The target surface covered here is a stretch of beta strands, rich in aromatic and methionine side chains, with helices beside it and the chain's N-terminal loop at one edge. It belongs to a DUF4253 domain-containing protein from Kitasatospora, and the sequence may represent just one domain. The binder is a helical miniprotein of 65 residues.

Target sequence: MGYHGWWMLGVVPDGAAAAVRWPGRPAGAAASLAWWREHPGADRERLRVLFESWGHEEGEEEQLDETRWELLRMLEGRPEQERWAFGVRKAFPFHALAFALGPDGVERLPGWAGEFVWDAGQVRERLPEVEAVLGVTGAAREAAFGRAAEWLAGVGDGDGQVAELFEEPLRVLRAAARAGEGAMGVEMVF

Starting binder: MSIRDRLLDSQQEYVEEAIEEMEERGIENVEEIKEDFRDYLEYGRKRRDARAVYELARIIRRILR

Predicted starting complex, target first:
Amino acid sequence: MGYHGWWMLGVVPDGAAAAVRWPGRPAGAAASLAWWREHPGADRERLRVLFESWGHEEGEEEQLDETRWELLRMLEGRPEQERWAFGVRKAFPFHALAFALGPDGVERLPGWAGEFVWDAGQVRERLPEVEAVLGVTGAAREAAFGRAAEWLAGVGDGDGQVAELFEEPLRVLRAAARAGEGAMGVEMVF
Amino acid sequence: MSIRDRLLDSQQEYVEEAIEEMEERGIENVEEIKEDFRDYLEYGRKRRDARAVYELARIIRRILR
């Protein structure tokens, strides 16, 4: 029996980041990326264990679920072009993106493991870096999409468009930048 | 289909698969538990309450842990 993993992004009011007080990276985040850099040939099973360790401590995770739902409520009523969701069985979608990008790419993305809350200023300041990480083209794009597809193999046909993992976060962040608003990303595992 | 509807469908699939797992494991009082969980699932979906069904799914995960 396998869990369902969802990654959801959207535009939120500029004040959301201050209101919800999203915590920073978990204590083990830097160590996990360092380990990954030291083991560039780590196979899929070792990386699965590593990626599954990317969480907050149990008590902190319970508090985060309340905040995640508060943020998701802010997405209600938003236009479809200002939000995005990706669900898979037996995996979290961000892990496919992480496999495609490697430790340096993951480190350069917002927040941690796909979860973040940015105010409008952070969106504007940080979007160029996200463009550099996710806006791959040419042979680099083909390689990255191939790695993401490889990671999702075995979860069925539900991943249909690996391109979404790269393109939709940028679309949402660009929409937030144009609107002068904030942005969020959360994971739901059940 | 909306994000909420997609999430509710995913949650229903998970809950139904998890109930089957509870039957396979022979969880104590499984027949009563199944009925309660299915009733709650139906109630949450009828109200389109994705959070309520999420909370149910989390309880079930704890039981199956």
């Amino acid at each position: 029996m396998g869990y369902h993993g969802w990654w959801m992004l959207g535009v939120v009011p500029d004040g959301a980041a201050a209101a919800v007080r999203w915590p920073g990276r978990p204590a083990g985040a830097a160590a996990s990326l360092a380990w990954w850099r030291e083991h560039p040939g780590a196979d899929r099973e070792r990386l699965r264990v590593l990626f599954e360790s990317w969480g907050h401590e149990e008590g902190e995770e319970e508090q985060l679920d309340e905040t995640r739902w508060e943020l998701l409520r802010m997405l209600e009523g938003r236009p479809e072009q200002e939000r995005w969701a990706f669900g898979v069985r037996k995996a979290f979608p961000f892990h496919a993106l992480a496999f495609a990008l490697g430790p340096d790419g993951v480190e350069r993305l917002p927040g941690w493991a796909g979860e973040f809350v940015w105010d409008a200023g952070q969106v504007r300041e940080r979007l160029p870096e996200v463009e550099a990480v996710l806006g791959v083209t040419g042979a680099a794009r083909e390689a990255a999409f191939g790695r993401a597809a490889e990671w999702l193999a075995g979860v069925g046909d539900g991943d249909g468009q690996v391109a979404e993992l790269f393109e939709e976060p940028l679309r949402v962040l660009r929409a937030a930048a144009r609107a002068g608003e904030g942005a969020m990303g959360v994971e739901m595992v059940f | 289909m909306s994000i909420r509807d997609r999430l509710l469908d995913s949650q229903q699939e998970y809950v139904e698969e998890a109930i089957e797992e509870m039957e396979e494991r022979g969880i104590e009082n499984v027949e009563e538990i199944k009925e309660d969980f299915r009733d709650y699932l139906e109630y949450g979906r009828k109200r389109r309450d994705a959070r309520a069904v999420y909370e149910l799914a989390r309880i079930i995960r704890r039981i199956l842990r």

The binder's first helix lies along the target's His4, Trp6, Met8, Ala85 and Arg89. Its third helix meets the target's Asp65, Glu66 and Trp69, and both helices touch the target's Phe190. Every structure and every effect on binding described here is computed, not measured. Each candidate carries substitutions in the binder and is compared with the template, the best design so far.

The first candidate combines Ser10Pro with Glu13Arg, and its predicted binding is greatly weakened relative to the template. In the template, Ser10 hydrogen-bonds to the target's His4 and Trp6, while Glu13 forms a salt bridge with the target's Arg89. The candidate cannot be placed reliably, so any explanation is inference: proline removes the hydroxyl and strains the helix, and arginine brings like charges together.

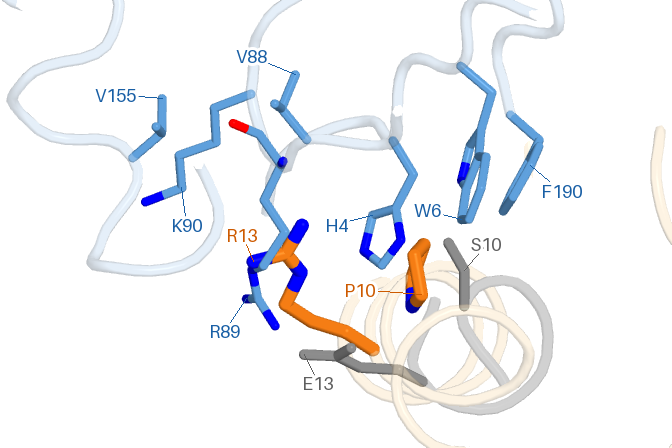
Ser10Pro and Glu13Arg laid onto the template's pose near the target's His4, Trp6 and Arg89, with old side chains gray, new ones orange and target residues blue. These views use one predicted model apiece and draw its polar contacts as dashes; the discussion ignores those that don't recur across predictions.

Adding Gln11Ile and Tyr54Trp should make binding little different. Ile11 rests on the target's Phe190, as glutamine does. Trp54 keeps tyrosine's contacts with the target's Trp69, Met188 and Phe190, but trades a hydrogen bond to Asp65 for one to the Val189 backbone. Gains and losses may cancel, and the template stays.

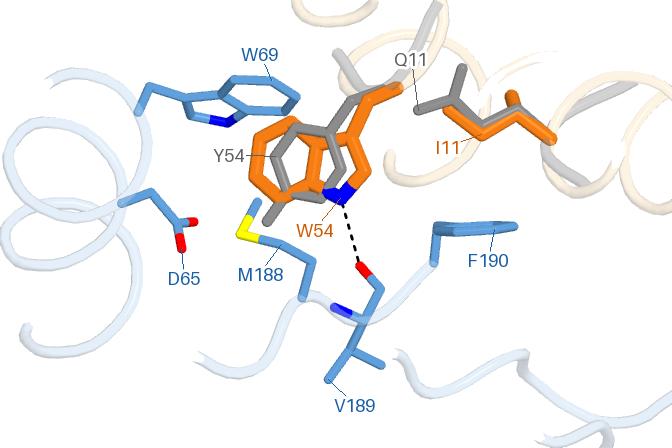
Tyr54Trp and Gln11Ile beside the target's Asp65, Trp69, Met188, Val189 and Phe190.

The Glu17Trp and Leu64Tyr variant shows sharply reduced binding in the prediction. Tryptophan cannot reproduce the salt bridge from Glu17 to the target's Arg89, and tyrosine adds bulk where Leu64 only grazes the target's Met1. With no dependable model of the complex, either could be responsible.

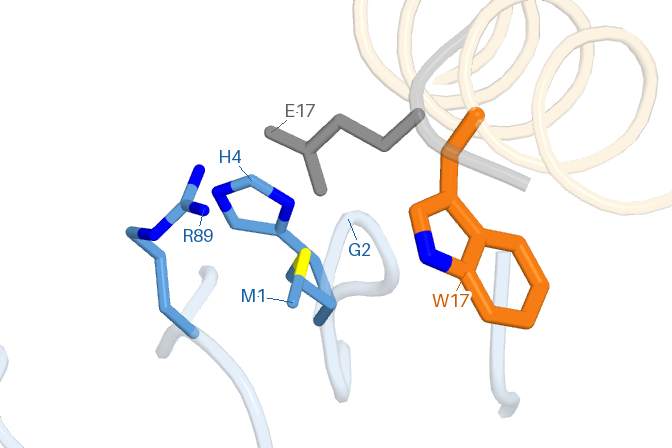
Glu17Trp near the target's Met1, His4 and Arg89.

For Ile3Met with Arg6Gln, the computed verdict is much weaker binding. Met3 keeps isoleucine's contacts, including the target's Met8, Arg83 and Ala85, and also reaches Leu75. Gln6 still lies against the target's Trp6 but loses arginine's contact with Ala85, backbone hydrogen bond included. That lost anchor is a plausible cause, though the methionine may contribute.

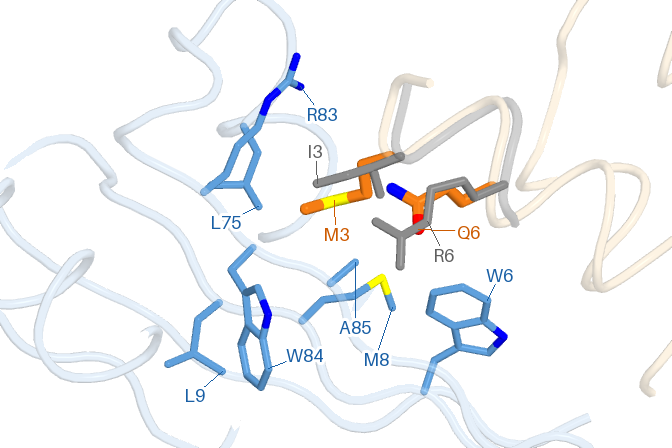
Ile3Met and Arg6Gln among the target's Trp6, Met8, Leu75, Arg83 and Ala85.

Introducing Arg6His and Arg58Ala is expected to make binding far weaker. In the template, these arginines hydrogen-bond to the target's backbone, Arg6 at Ala85 and Arg58 at Val189. No trustworthy pose emerges, but histidine probably lacks the reach for its bond, and alanine has no side-chain donor at all.

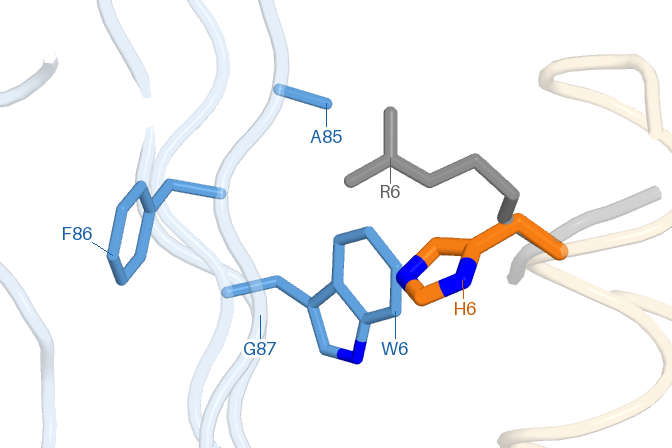
Arg6His laid onto the template's pose beside the target's Trp6 and Ala85.

The Gln11Met and Arg58Gln variant shows improved predicted binding. Met11 takes over the contact with the target's Phe190, where a flexible, nonpolar side chain should suit the aromatic ring. Gln58 preserves the hydrogen bond to the target's Val189 backbone without arginine's charge. Elsewhere, the binder's Arg4 gains a salt bridge to the target's Glu76. The credit cannot be divided, and both substitutions enter the template.

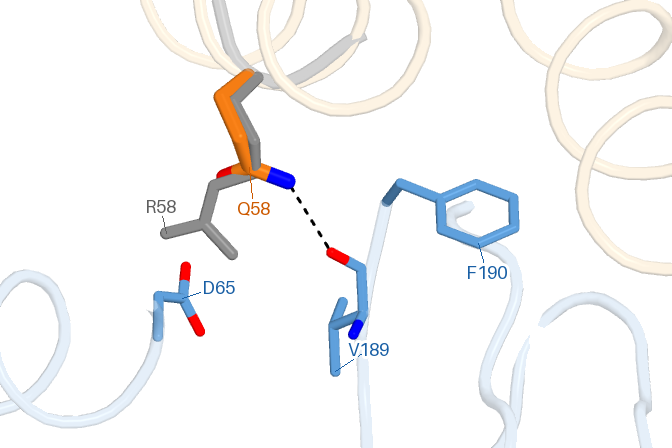
Arg58Gln beside the target's Asp65, Val189 and Phe190.

With Glu21Arg and Ala50Met, binding is computed to weaken relative to this new template. Each position keeps its partner, the target's Met1 for residue 21 and Trp69 for residue 50. However, the binder's Arg6 no longer nestles against the target's Ala85, nor Tyr54 against Asp65. The larger side chains may shift the helices, but since other contacts are gained, the cause is unclear.

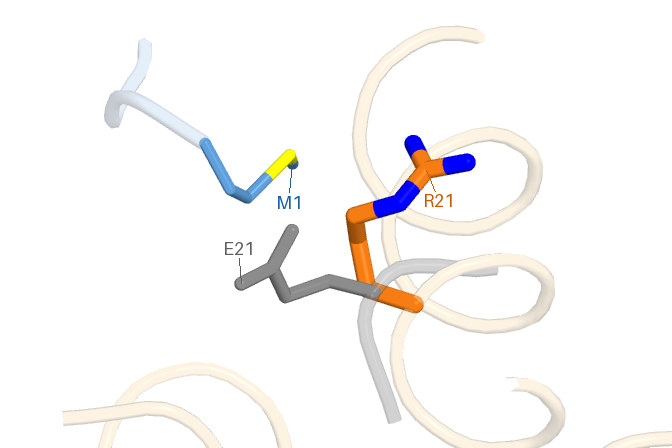
Glu21Arg next to the target's Met1.

Adding Arg51Phe and Gln58Met should make binding much weaker. The template's Arg51 lies across the target's Trp69 and pairs with Glu66, while Gln58 bonds to the Val189 backbone. The candidate's placement is uncertain, but neither replacement can supply those polar interactions, which suggests that hydrophobic bulk is a poor exchange here.

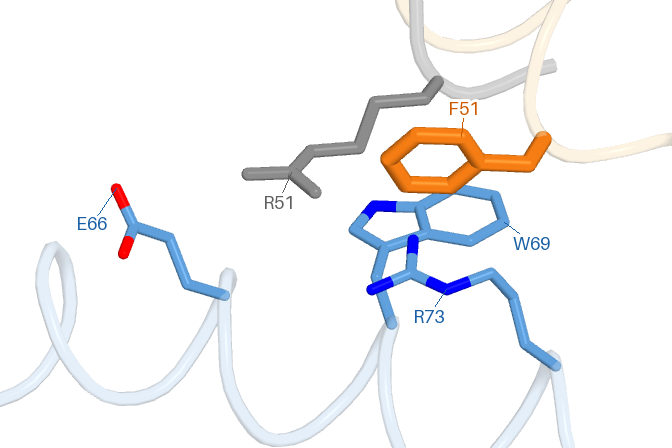
Arg51Phe near the target's Glu66, Trp69 and Arg73.

The Leu7Phe and Met11Tyr variant shows a large drop in predicted binding. Leu7 normally sits against the target's Trp6 and Met8, and Met11 against Phe190. No convincing arrangement is found with the replacements. Rigid rings one helical turn apart may crowd a surface that accommodates aliphatic side chains.

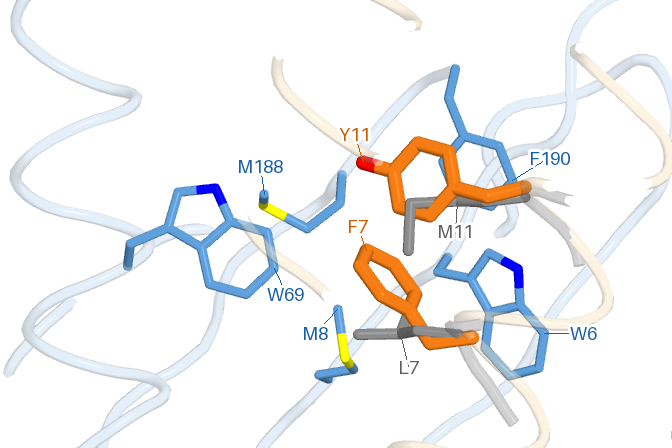
Leu7Phe and Met11Tyr facing the target's Trp6, Met8, Met188 and Phe190.

For Ile3Gln with Arg65Tyr, the prediction is greatly weakened binding. Gln3 gains hydrogen bonds to the target's Arg83 but gives up isoleucine's contact with Met8. Tyr65 merely brushes the target's Met1, where arginine has no stable partner. The salt bridge from the binder's Arg4 also disappears. New hydrogen bonds apparently need not repay a loss of nonpolar fit.

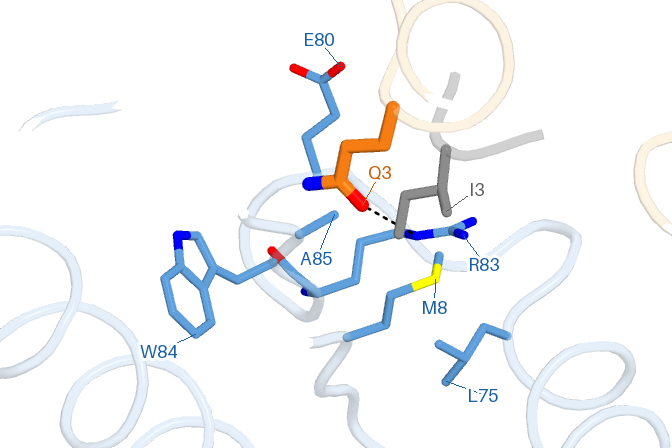
Ile3Gln among the target's Met8, Arg83, Trp84 and Ala85.

Putting Ser10Gln and Ala57Val into the binder is expected to loosen binding considerably. Gln10 still hydrogen-bonds to the target's His4, but loses serine's backbone-mediated bond to that residue, its bond to Trp6 and its contact with Phe190. Val57, like alanine, hardly meets the target's Phe190. The longer side chain at position 10 probably disturbs a closely fitted network.

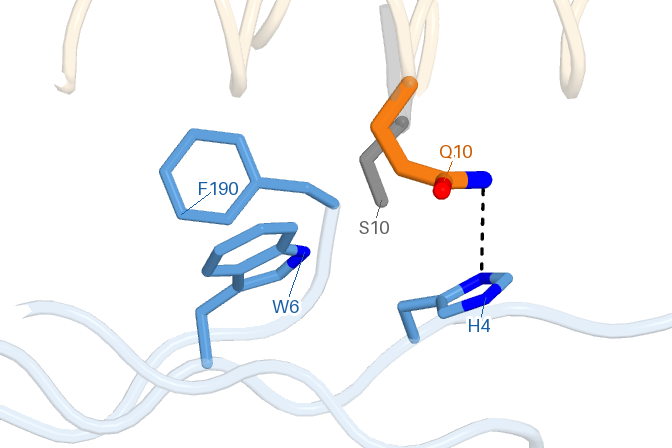
Ser10Gln beside the target's His4, Trp6 and Phe190.

The Glu17Met and Ala57Asn variant shows strongly reduced binding in the model. Met17 gives up the salt bridge to the target's Arg89 for a glancing contact with Met1, and Asn57 remains marginal to Phe190. The binder shifts, loosening the hold of its Ile3, Arg6 and Ser10. As with tryptophan at position 17, losing the acid may matter, though neither substitution is tested alone.

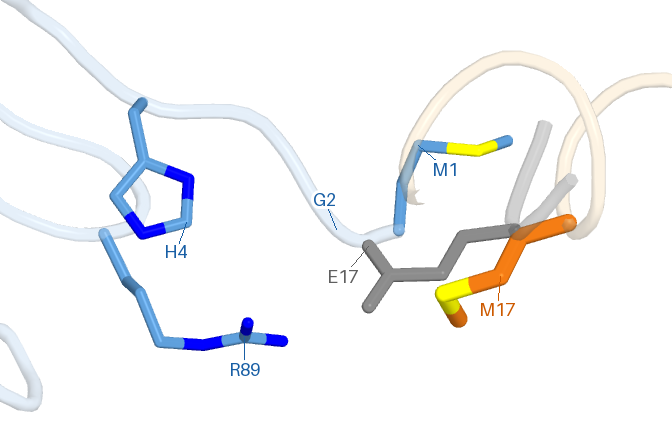
Glu17Met near the target's Met1, His4 and Arg89.

With Gln58Glu and Arg65Asp, computed binding falls far below that of the template. Glu58 loses the hydrogen bond to the target's Val189 backbone and puts a negative charge near Asp65, from which the binder's Tyr54 also disengages. Binder residue 65 has no lasting target contact before or after. Repulsion at position 58 is the likelier explanation, since glutamate is almost the same shape as glutamine.

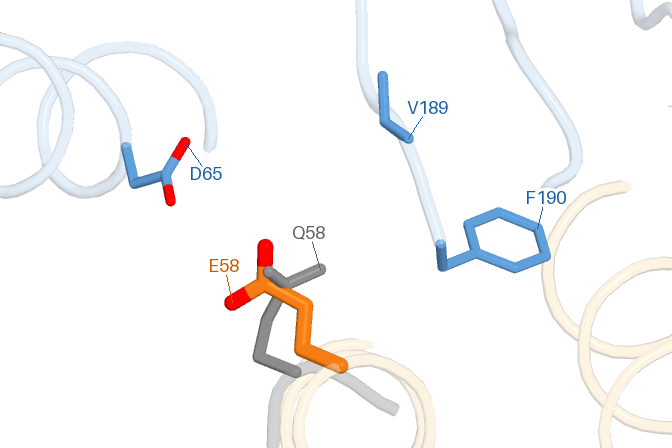
Gln58Glu beside the target's Asp65, Val189 and Phe190.

Adding Glu21Tyr and Leu64Lys should make binding far weaker. In the template, Glu21 rests against the target's Met1 and Leu64 skims it. The candidate has no reliable docked position, and these modest contacts do not explain so large an effect.

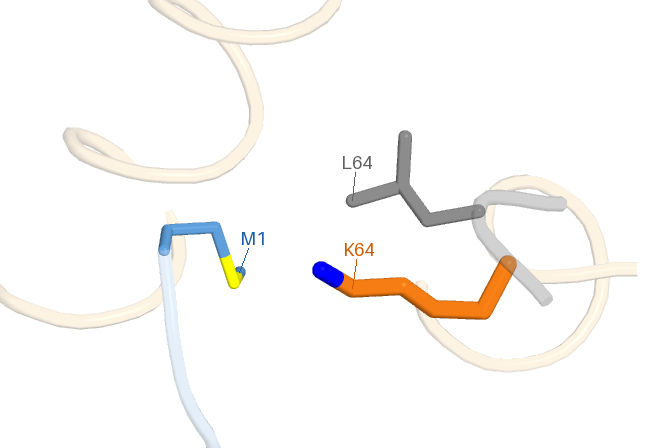
Leu64Lys laid onto the template's pose near the target's Met1.

The Ile3Tyr and Ser10Leu variant shows much poorer predicted binding. Tyr3 keeps the target's Met8 and Arg83 and reaches Trp6, but leaves Ala85. Leu10 touches the target's His4, Gly87 and Phe190 while making none of serine's hydrogen bonds. As with proline and glutamine, replacing the small hydroxyl side chain at position 10 appears costly, though the tyrosine may share the blame.

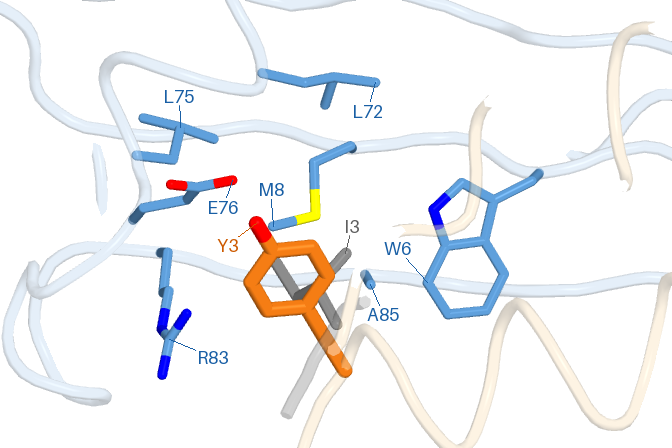
Ile3Tyr among the target's Trp6, Met8, Arg83 and Ala85.

For Ile3Arg with Glu21Ile, the modelled result is greatly weakened binding, and the pose is unresolved. Arginine would put a positive charge where Ile3 fits against the target's Met8, Ala85 and Arg83, itself positive. Isoleucine removes the acid beside the target's Met1. The mismatch at position 3 is easier to rationalize, but remains an inference.

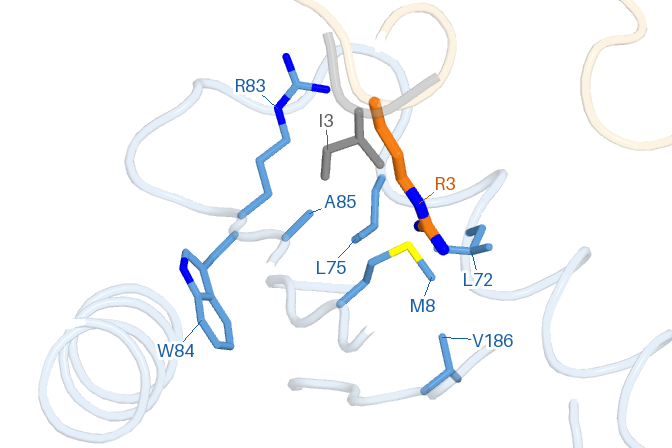
Ile3Arg laid onto the template's pose near the target's Met8, Leu75, Arg83 and Ala85.

Adding Arg4Ala and Tyr14Val is predicted to make binding tighter. Residue 4 exchanges its salt bridge to the target's Glu76 for a hydrogen bond from its own backbone. Val14 keeps the target's His4 and Phe190, and meets Tyr3 instead of Met1. The binder's Ile3 now reaches the target's Leu75, while its Ala18 touches the target's Met1 and its Glu21 bonds to that residue's backbone. Smaller side chains may let the first helix settle closer, and both are kept.

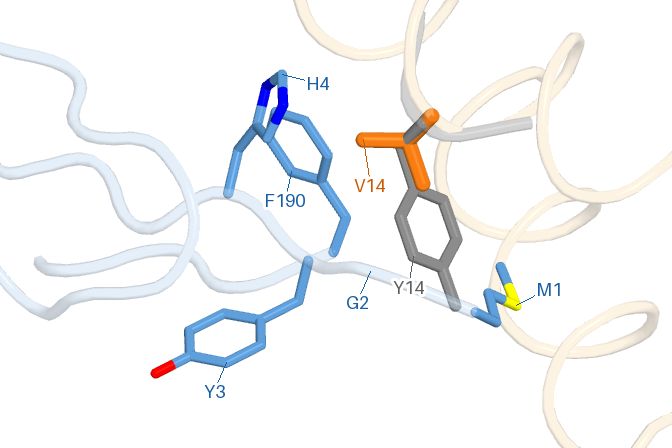
Tyr14Val beside the target's Met1, Tyr3, His4 and Phe190.

This candidate is the best overall, carrying Arg4Ala, Gln11Met, Tyr14Val and Arg58Gln. Its interface is modelled with confidence, and its predicted binding is far better than that of the starting design.

Final binder: MSIADRLLDSMQEVVEEAIEEMEERGIENVEEIKEDFRDYLEYGRKRRDARAVYELAQIIRRILR

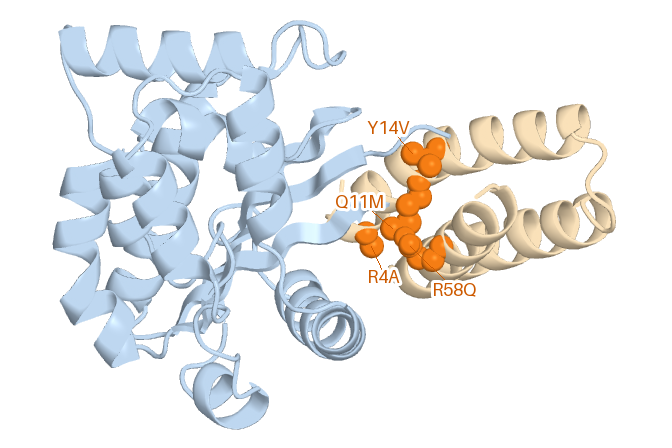
The final complex, with the target pale blue, the binder pale orange and side chains that differ from the start shown as orange spheres.

Because the substitutions come in pairs, what this target wants must be read from patterns. On the first helix, the predictions favor isoleucine at position 3 against the target's Met8, Leu75 and Ala85, arginine at 6 to reach the Ala85 backbone, and serine at 10 to bond with His4 and Trp6. Every candidate that replaces one of these fares much worse. Aliphatic side chains at binder positions 7, 11 and 14 cover the target's Phe190, and a small residue at 4 goes with a backbone bond to Glu76. Glutamates at 13 and 17 are worth keeping near the target's Arg89, although only Glu13 forms a salt bridge in the final model.

On the third helix, the predictions favor Arg51 against the target's Glu66 and Trp69, an aromatic residue at 54, and a neutral hydrogen-bond donor at 58, though that bond is not evident in the final model. The binder's Ala18, Glu21, Ile60, Arg61 and Leu64 gather around the target's Met1. The changes to avoid, on this computed evidence, are added bulk along the first helix, like charges facing the target's Arg89 or Asp65, and nonpolar replacements for side chains that hydrogen-bond to the target's backbone.